User: What surface does this 68-residue minibinder cover on its target, Conserved domain protein?
Target, possibly a single domain: MKMAKETIYRYSLRTASNCWLGEVILTDSKEFFAMTDWGNFNYCWSIQEDIRKFILHLDEDYFSRKMFQSVSYQCSTKKMEDCCKRFASKVLPALKEAIKKELVNTEE
Starting binder: NPPPIPVKVLGEIRTMSFAEVLAESRRIEPGTDYDAVAASLRREYPGDERGQLRHAARFLEIVSRAAQ

The two are predicted to dock like this:
């Protein structure tokens, strides 16, 4: 009857020059949701581990392929594949840094 | 200006416009830069206001689940 609320992890990502990069949400349901300067994506992994720790171990090529898998059939083009590569190259490093900072702060 | 769509918010289904989705998102999750978000959605879905609304509604559904 009483529902535990779902934990989400929200990251307001910025570039090294302190410009807005994007908003990313990770959920305990292993969802990834992003609204960024480099694209808007969502994806859900079928994994058992903490999605934050899972993401810390991803490489850009794998992440790019998953973002490409998430697009509609109507957007399955080389242009879209290149967009996913740029998204991964810009967003994944920033997201990993944000996760690392969060995990260090919460271990105390 | 797309017609409002059903969105599940805080355990209830509400029919919401784009403006209502952003306003409710701002109330639930005030830390997000919604001006930047709106600009990004307009850039990614130019002339496709229904796509803008659907993506923003997905955000609201996610943050709403966490707030329940």

Expert: It covers a face built largely of strands. The binder's helix 3 lies across target I8, I25, F33 and M35, helix 2 reaches target W20, and salt bridges line the edges. These structures and all effects on binding are a model's presumably sensible estimates, with nothing measured.

User: Binder A36, in helix 2, rests against target W20. Does A36R bind more tightly or more loosely than the starting design?

Expert: More tightly, by prediction, so it becomes the current lead. Arginine keeps the W20 contact, and binder E44 now meets target N40. The longer side chain may cover the indole ring better than a methyl can.

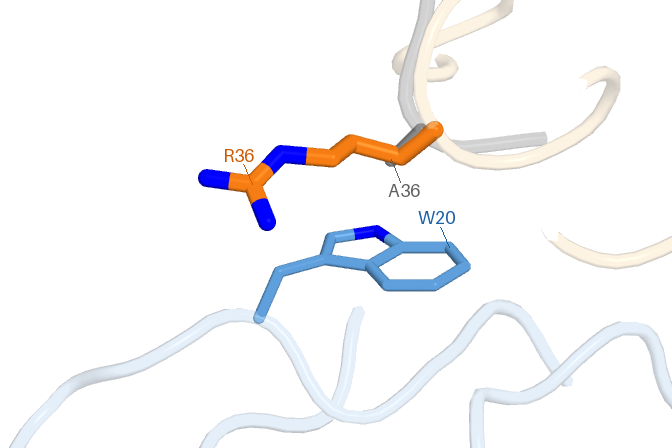
A36R beside target W20, with the old side chain gray, the new one orange and the target blue. Only one of the repeated predictions is pictured each time, with dashes for its possible hydrogen bonds; the text counts only contacts that most of the models share.

User: Binder S40, a turn further along, hydrogen-bonds to target N40 and the backbone of T36. Is S40A bad news for binding?

Expert: No, predicted binding rises, and the substitution is kept. Alanine gives up the hydroxyl's bonds but retains a backbone bond to target N40 and settles against W20, while binder L41 reaches target M35. A small nonpolar group probably fits better here.

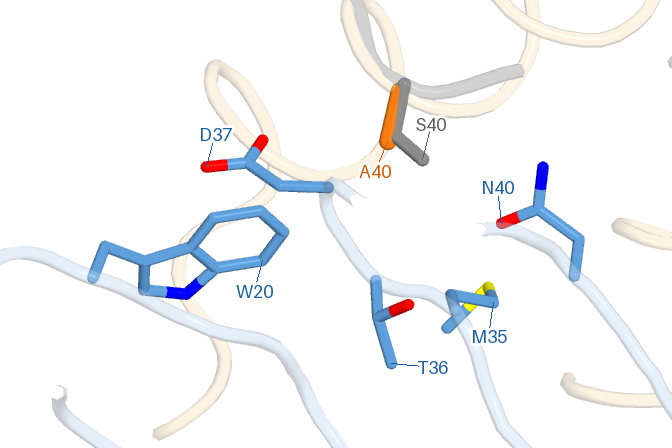
S40A among target W20, M35, T36, D37 and N40.

User: Binder P46 sits in a loop with no lasting target contact. Would you expect P46R to help engagement?

Expert: Yes, it should help, and it joins the current lead. Arginine finds no steady partner either, and binder A40 loses its backbone bond to target N40, so the contacts don't explain the predicted gain.

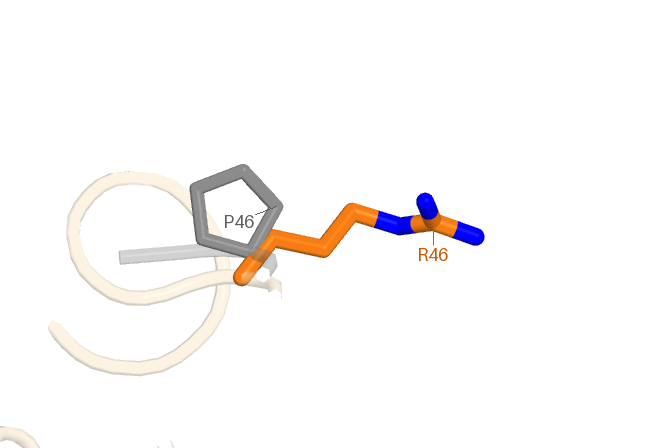
P46R, with no target residue near enough to draw.

User: Binder H55, in helix 3, touches target F33, M35, N40 and F41 and hydrogen-bonds to the A34 backbone. Would H55V bind better or worse than the current lead?

Expert: Worse, in the prediction. Valine still meets target F33, M35 and N40 but loses F41 and the hydrogen bond, and binder L41 leaves target M35. It seems to lack both the reach and the polarity of histidine.

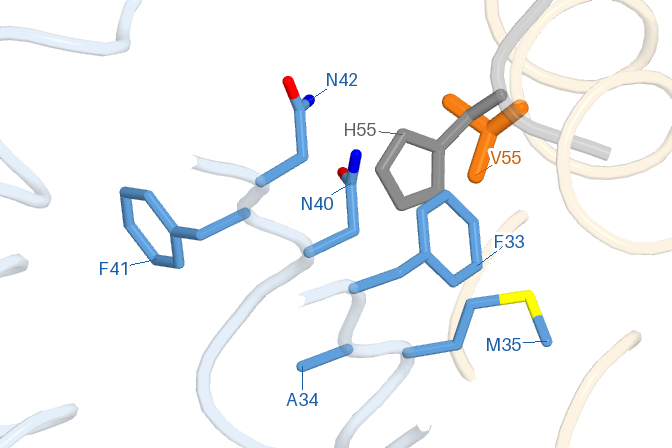
H55V near target F33, A34, M35, N40 and F41.

User: Binder A40 lies against target W20. Does the A40K mutant bind more tightly than the current lead?

Expert: No, it is predicted to bind far less tightly. No reliable bound arrangement emerges, so its contacts are unknown. A long, charged side chain may be hard to accommodate where a methyl fits.

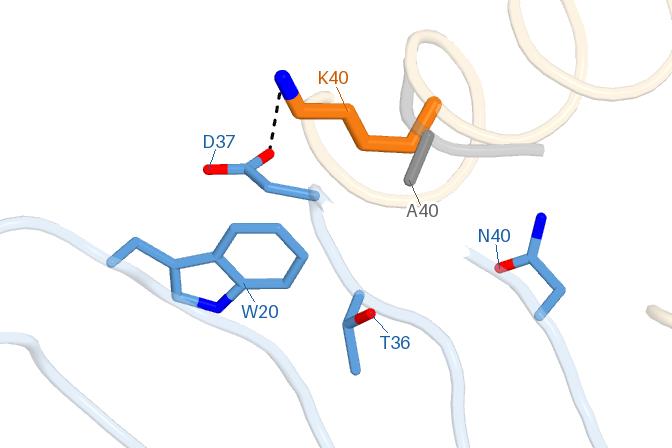
A40K with target W20, T36, D37 and N40.

User: Binder R36 touches target W20, and binder H55 bonds to the target's A34 backbone. Does R36F+H55P tighten or loosen binding?

Expert: It is expected to loosen it greatly, and the binder cannot be placed with confidence. Proline cannot make histidine's hydrogen bond and may distort helix 3, but this mutant doesn't separate the two substitutions.

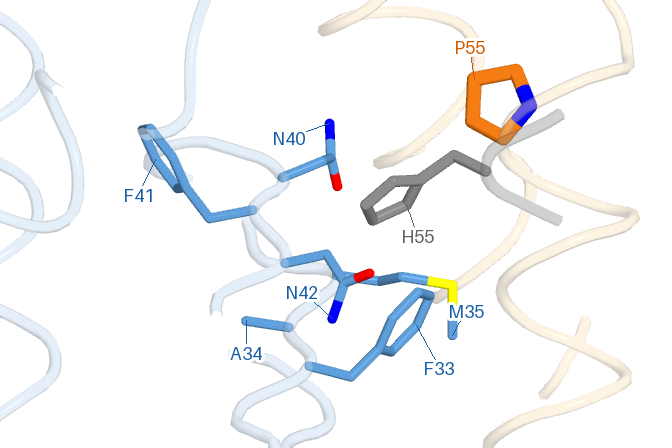
H55P, laid onto the earlier design's pose, near target F33, A34, M35, N40 and F41.

User: Binder E44 in helix 2 touches target N40, and binder F59 in helix 3 covers target I25, F33 and M35. Is E44R+F59W bad news?

Expert: Yes, modelled binding suffers badly. Arginine bonds to the target's D37 backbone and meets W38 and G39. Tryptophan keeps phenylalanine's partners and adds target R10, E23 and V24. The larger residues may strain the fit despite their new contacts, though neither can be singled out here.

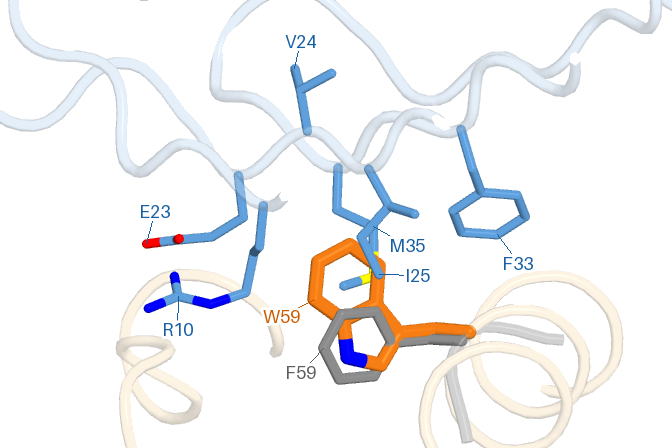
F59W among target R10, E23, V24, I25, F33 and M35.

User: Binder H55 spans target F33, M35, N40 and F41. Would you expect H55L to help?

Expert: No, it is predicted to hinder engagement. Leucine touches only target F33. Binder L41 and Y45 lose target N40, although binder A40 regains its backbone bond there. Similar bulk apparently cannot replace a flat ring that hydrogen-bonds.

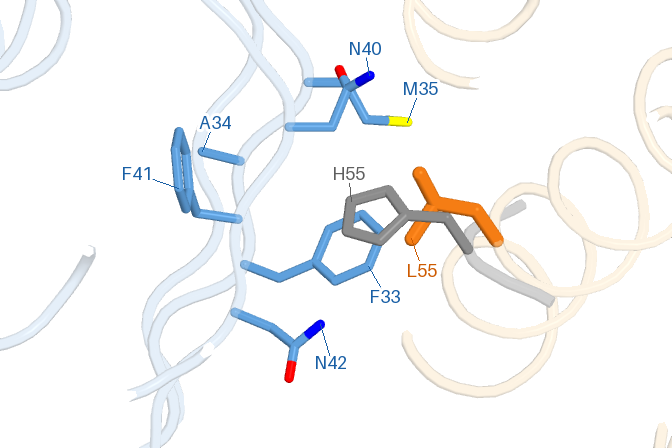
H55L beside target F33, A34, M35, N40 and F41.

User: Binder R36 lies on target W20. Would R36I bind better or worse?

Expert: Far worse than the current lead, as computed. Isoleucine still touches W20, so the contacts alone don't account for it. Arginine may offer a cation–π attraction, and both arginine and alanine suit a helix better than β-branched isoleucine does.

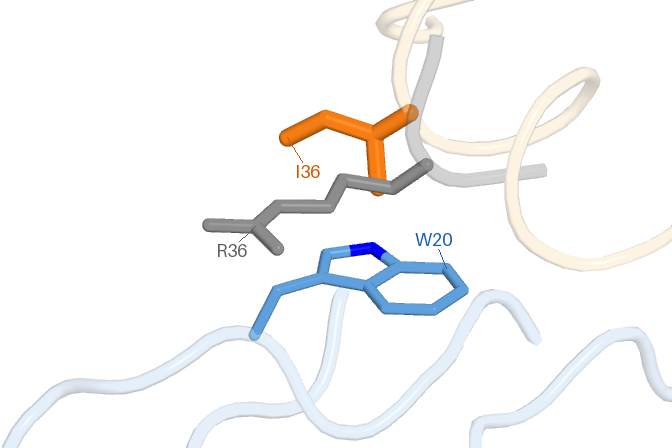
R36I next to target W20.

User: In helix 3, binder R58 forms a salt bridge with target E31, touches F33 and hydrogen-bonds to N42. Binder F59 covers target I25, F33 and M35. Does R58V+F59Q bind more tightly?

Expert: No, predicted binding is much weaker, with no dependable complex. Valine cannot form the salt bridge, and glutamine brings a polar group to a greasy patch. Either or both could be responsible.

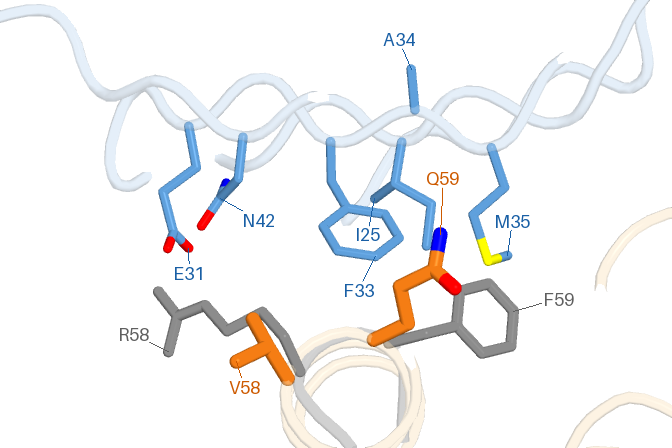
R58V+F59Q, laid onto the earlier design's pose, with target I25, E31, F33, M35 and N42.

User: Binder R65, late in helix 3, pairs with target E6 and E31. Is the R65P mutant tighter or looser?

Expert: Far looser, by prediction, and its position on the target is uncertain. Proline removes the positive charge facing those glutamates and probably disrupts the end of the helix too.

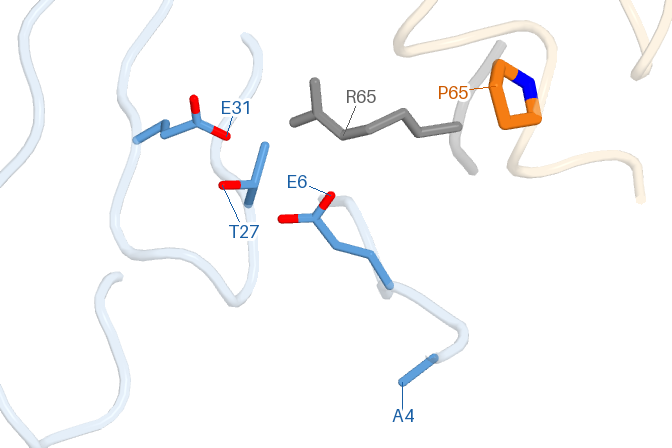
R65P near target A4, E6, T27 and E31.

User: Binder A40 meets target W20 with just a methyl group. Is A40L bad news?

Expert: Yes, computed binding suffers. Leucine reaches target W20, M35 and T36, but binder L41 loses target N40, and binder R36 comes close to the likewise positive target R14. With alanine ahead of serine, lysine and leucine, the site appears to favor something both small and nonpolar.

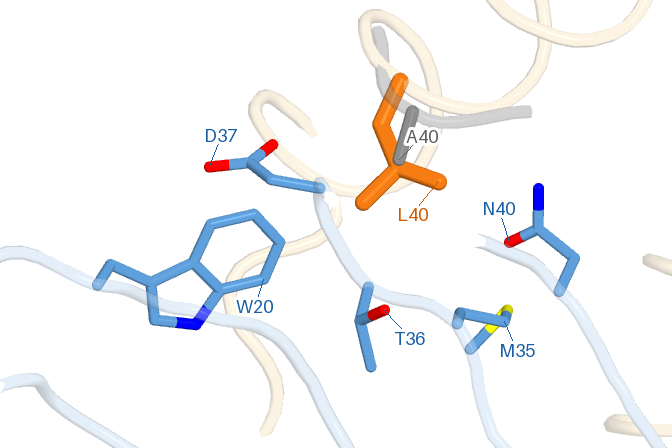
A40L among target W20, M35, T36, D37 and N40.

User: Binder loop residue E29 leans on target R10 and forms a salt bridge with it, while the binder's terminal Q68 grazes target K5. Should E29D+Q68E help?

Expert: No, it is expected to hinder binding severely. Aspartate keeps the salt bridge but loses the packing, and binder E68 has no stable partner. Binder A40 leaves target W20 while regaining its backbone bond to N40. The shorter acid may pull the binder out of position, but the added charge at 68 could also matter.

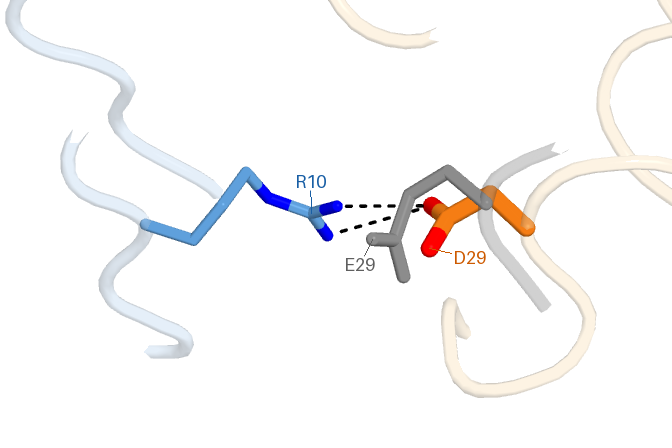
E29D beside target R10.

User: Binder F59 sits on target I25, F33 and M35. Would F59W alone bind better or worse?

Expert: Worse than the current lead, as modelled. Tryptophan keeps those partners and adds target R10 and E23, and binder D33 gains a backbone hydrogen bond to E23. The larger ring may crowd the patch's charged rim. The drop is smaller than with E44R+F59W, suggesting that E44R adds harm in that pair.

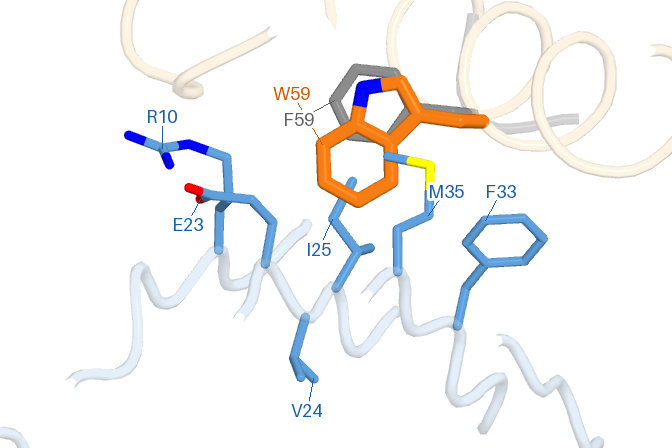
F59W with target R10, E23, V24, I25, F33 and M35.

User: Binder L41, in helix 2, touches target M35 and N40. Binder H55 shares those partners, reaches target F33 and F41, and bonds to the A34 backbone. Does L41Y+H55T bind more tightly?

Expert: No, it is predicted to bind far less tightly, with no trustworthy placement on the target. Threonine may be too short to stand in for histidine, and tyrosine may crowd the same patch, but their effects cannot be told apart.

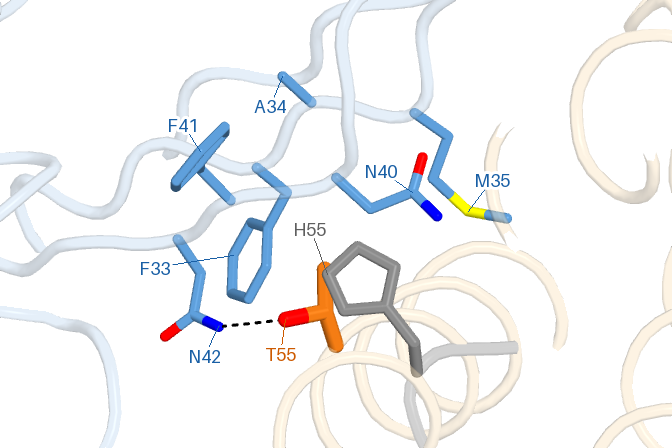
H55T near target F33, A34, M35, N40 and F41.

User: Binder G31, in a loop, brushes target R10 and S12, and binder A38 in helix 2 has no regular target contact. Does G31Q+A38V bind more tightly or more loosely?

Expert: More tightly, as computed, and both substitutions enter the current lead. Glutamine only skims target R10, and valine has no steady partner. Elsewhere, binder R65 gains packing and a backbone-to-backbone hydrogen bond with target E6, while binder L41 loses target N40. The benefit may be indirect, and neither substitution can take the credit alone.

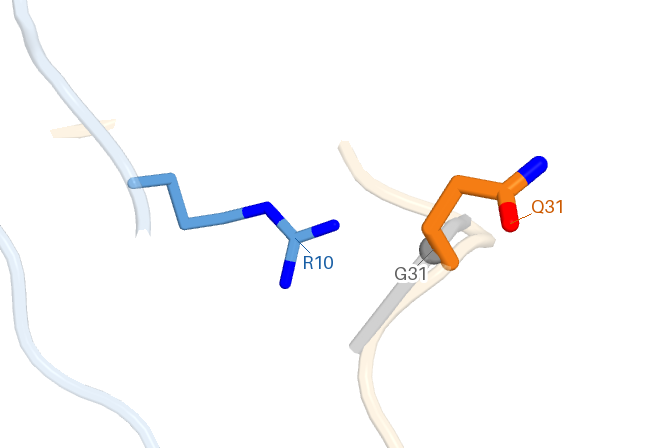
G31Q next to target R10.

User: Binder H55 still contacts target F33, M35, N40 and F41 and bonds to the A34 backbone. Is H55G bad news for binding?

Expert: Yes, predicted binding falls sharply, and no convincing complex emerges. Glycine has no side chain to supply that packing or hydrogen bond, and its flexibility may also weaken helix 3.

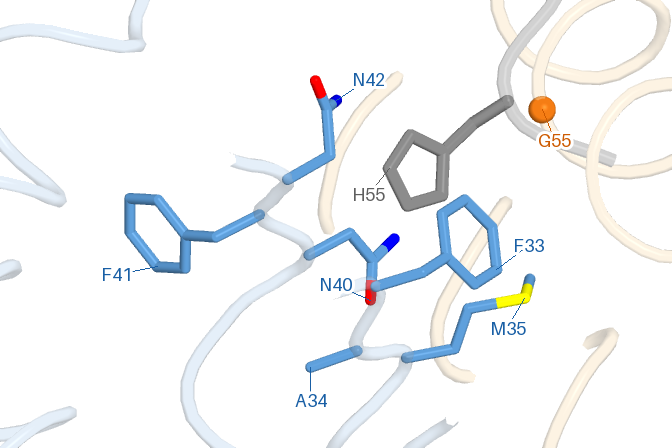
H55G among target F33, A34, M35, N40 and F41.

User: Which design comes out best overall?

Expert: The one carrying G31Q+A36R+A38V+S40A+P46R. It is predicted to bind far better than the starting design, and its interface is modelled with confidence.
Final binder: NPPPIPVKVLGEIRTMSFAEVLAESRRIEPQTDYDRVVAALRREYRGDERGQLRHAARFLEIVSRAAQ

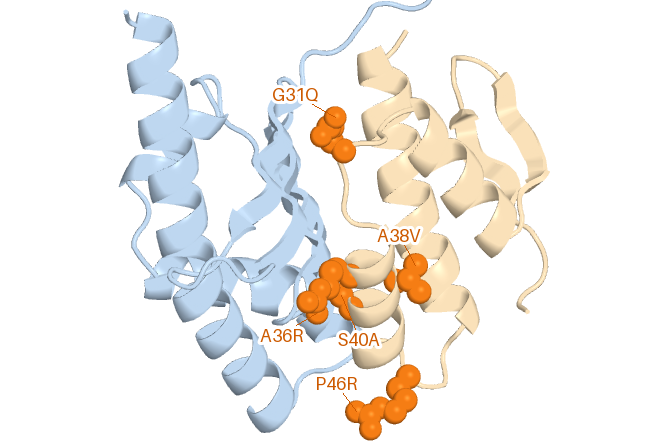
The whole final complex, with the target pale blue, the binder pale orange and the side chains that differ from the start as orange spheres.

User: What does this target want from a binder?

Expert: The predictions favor a closely fitted helix 3 across target I25, F33 and M35, carried by binder H55, F59 and I62. Histidine at 55 combines packing with a hydrogen bond to the target's A34 backbone, and valine, leucine and glycine each fall short of it. At 59, phenylalanine is preferred to the larger tryptophan. Beside target W20, they favor arginine at binder position 36 and a small, nonpolar alanine at 40.

Around that core, the best model keeps complementary charges: binder E29 with target R10, binder R43 with target D37, binder R58 with target E31, and binder R65 with target E6 and E31. Binder R46 and the Q31 and V38 pair are favored too, though their own contacts don't show why.

The predictions argue against long side chains at binder position 40, isoleucine at 36, replacing H55 and putting proline in helix 3. They also warn against adding bulk merely to reach more of the target, since A40L and F59W both gain contacts while losing predicted affinity.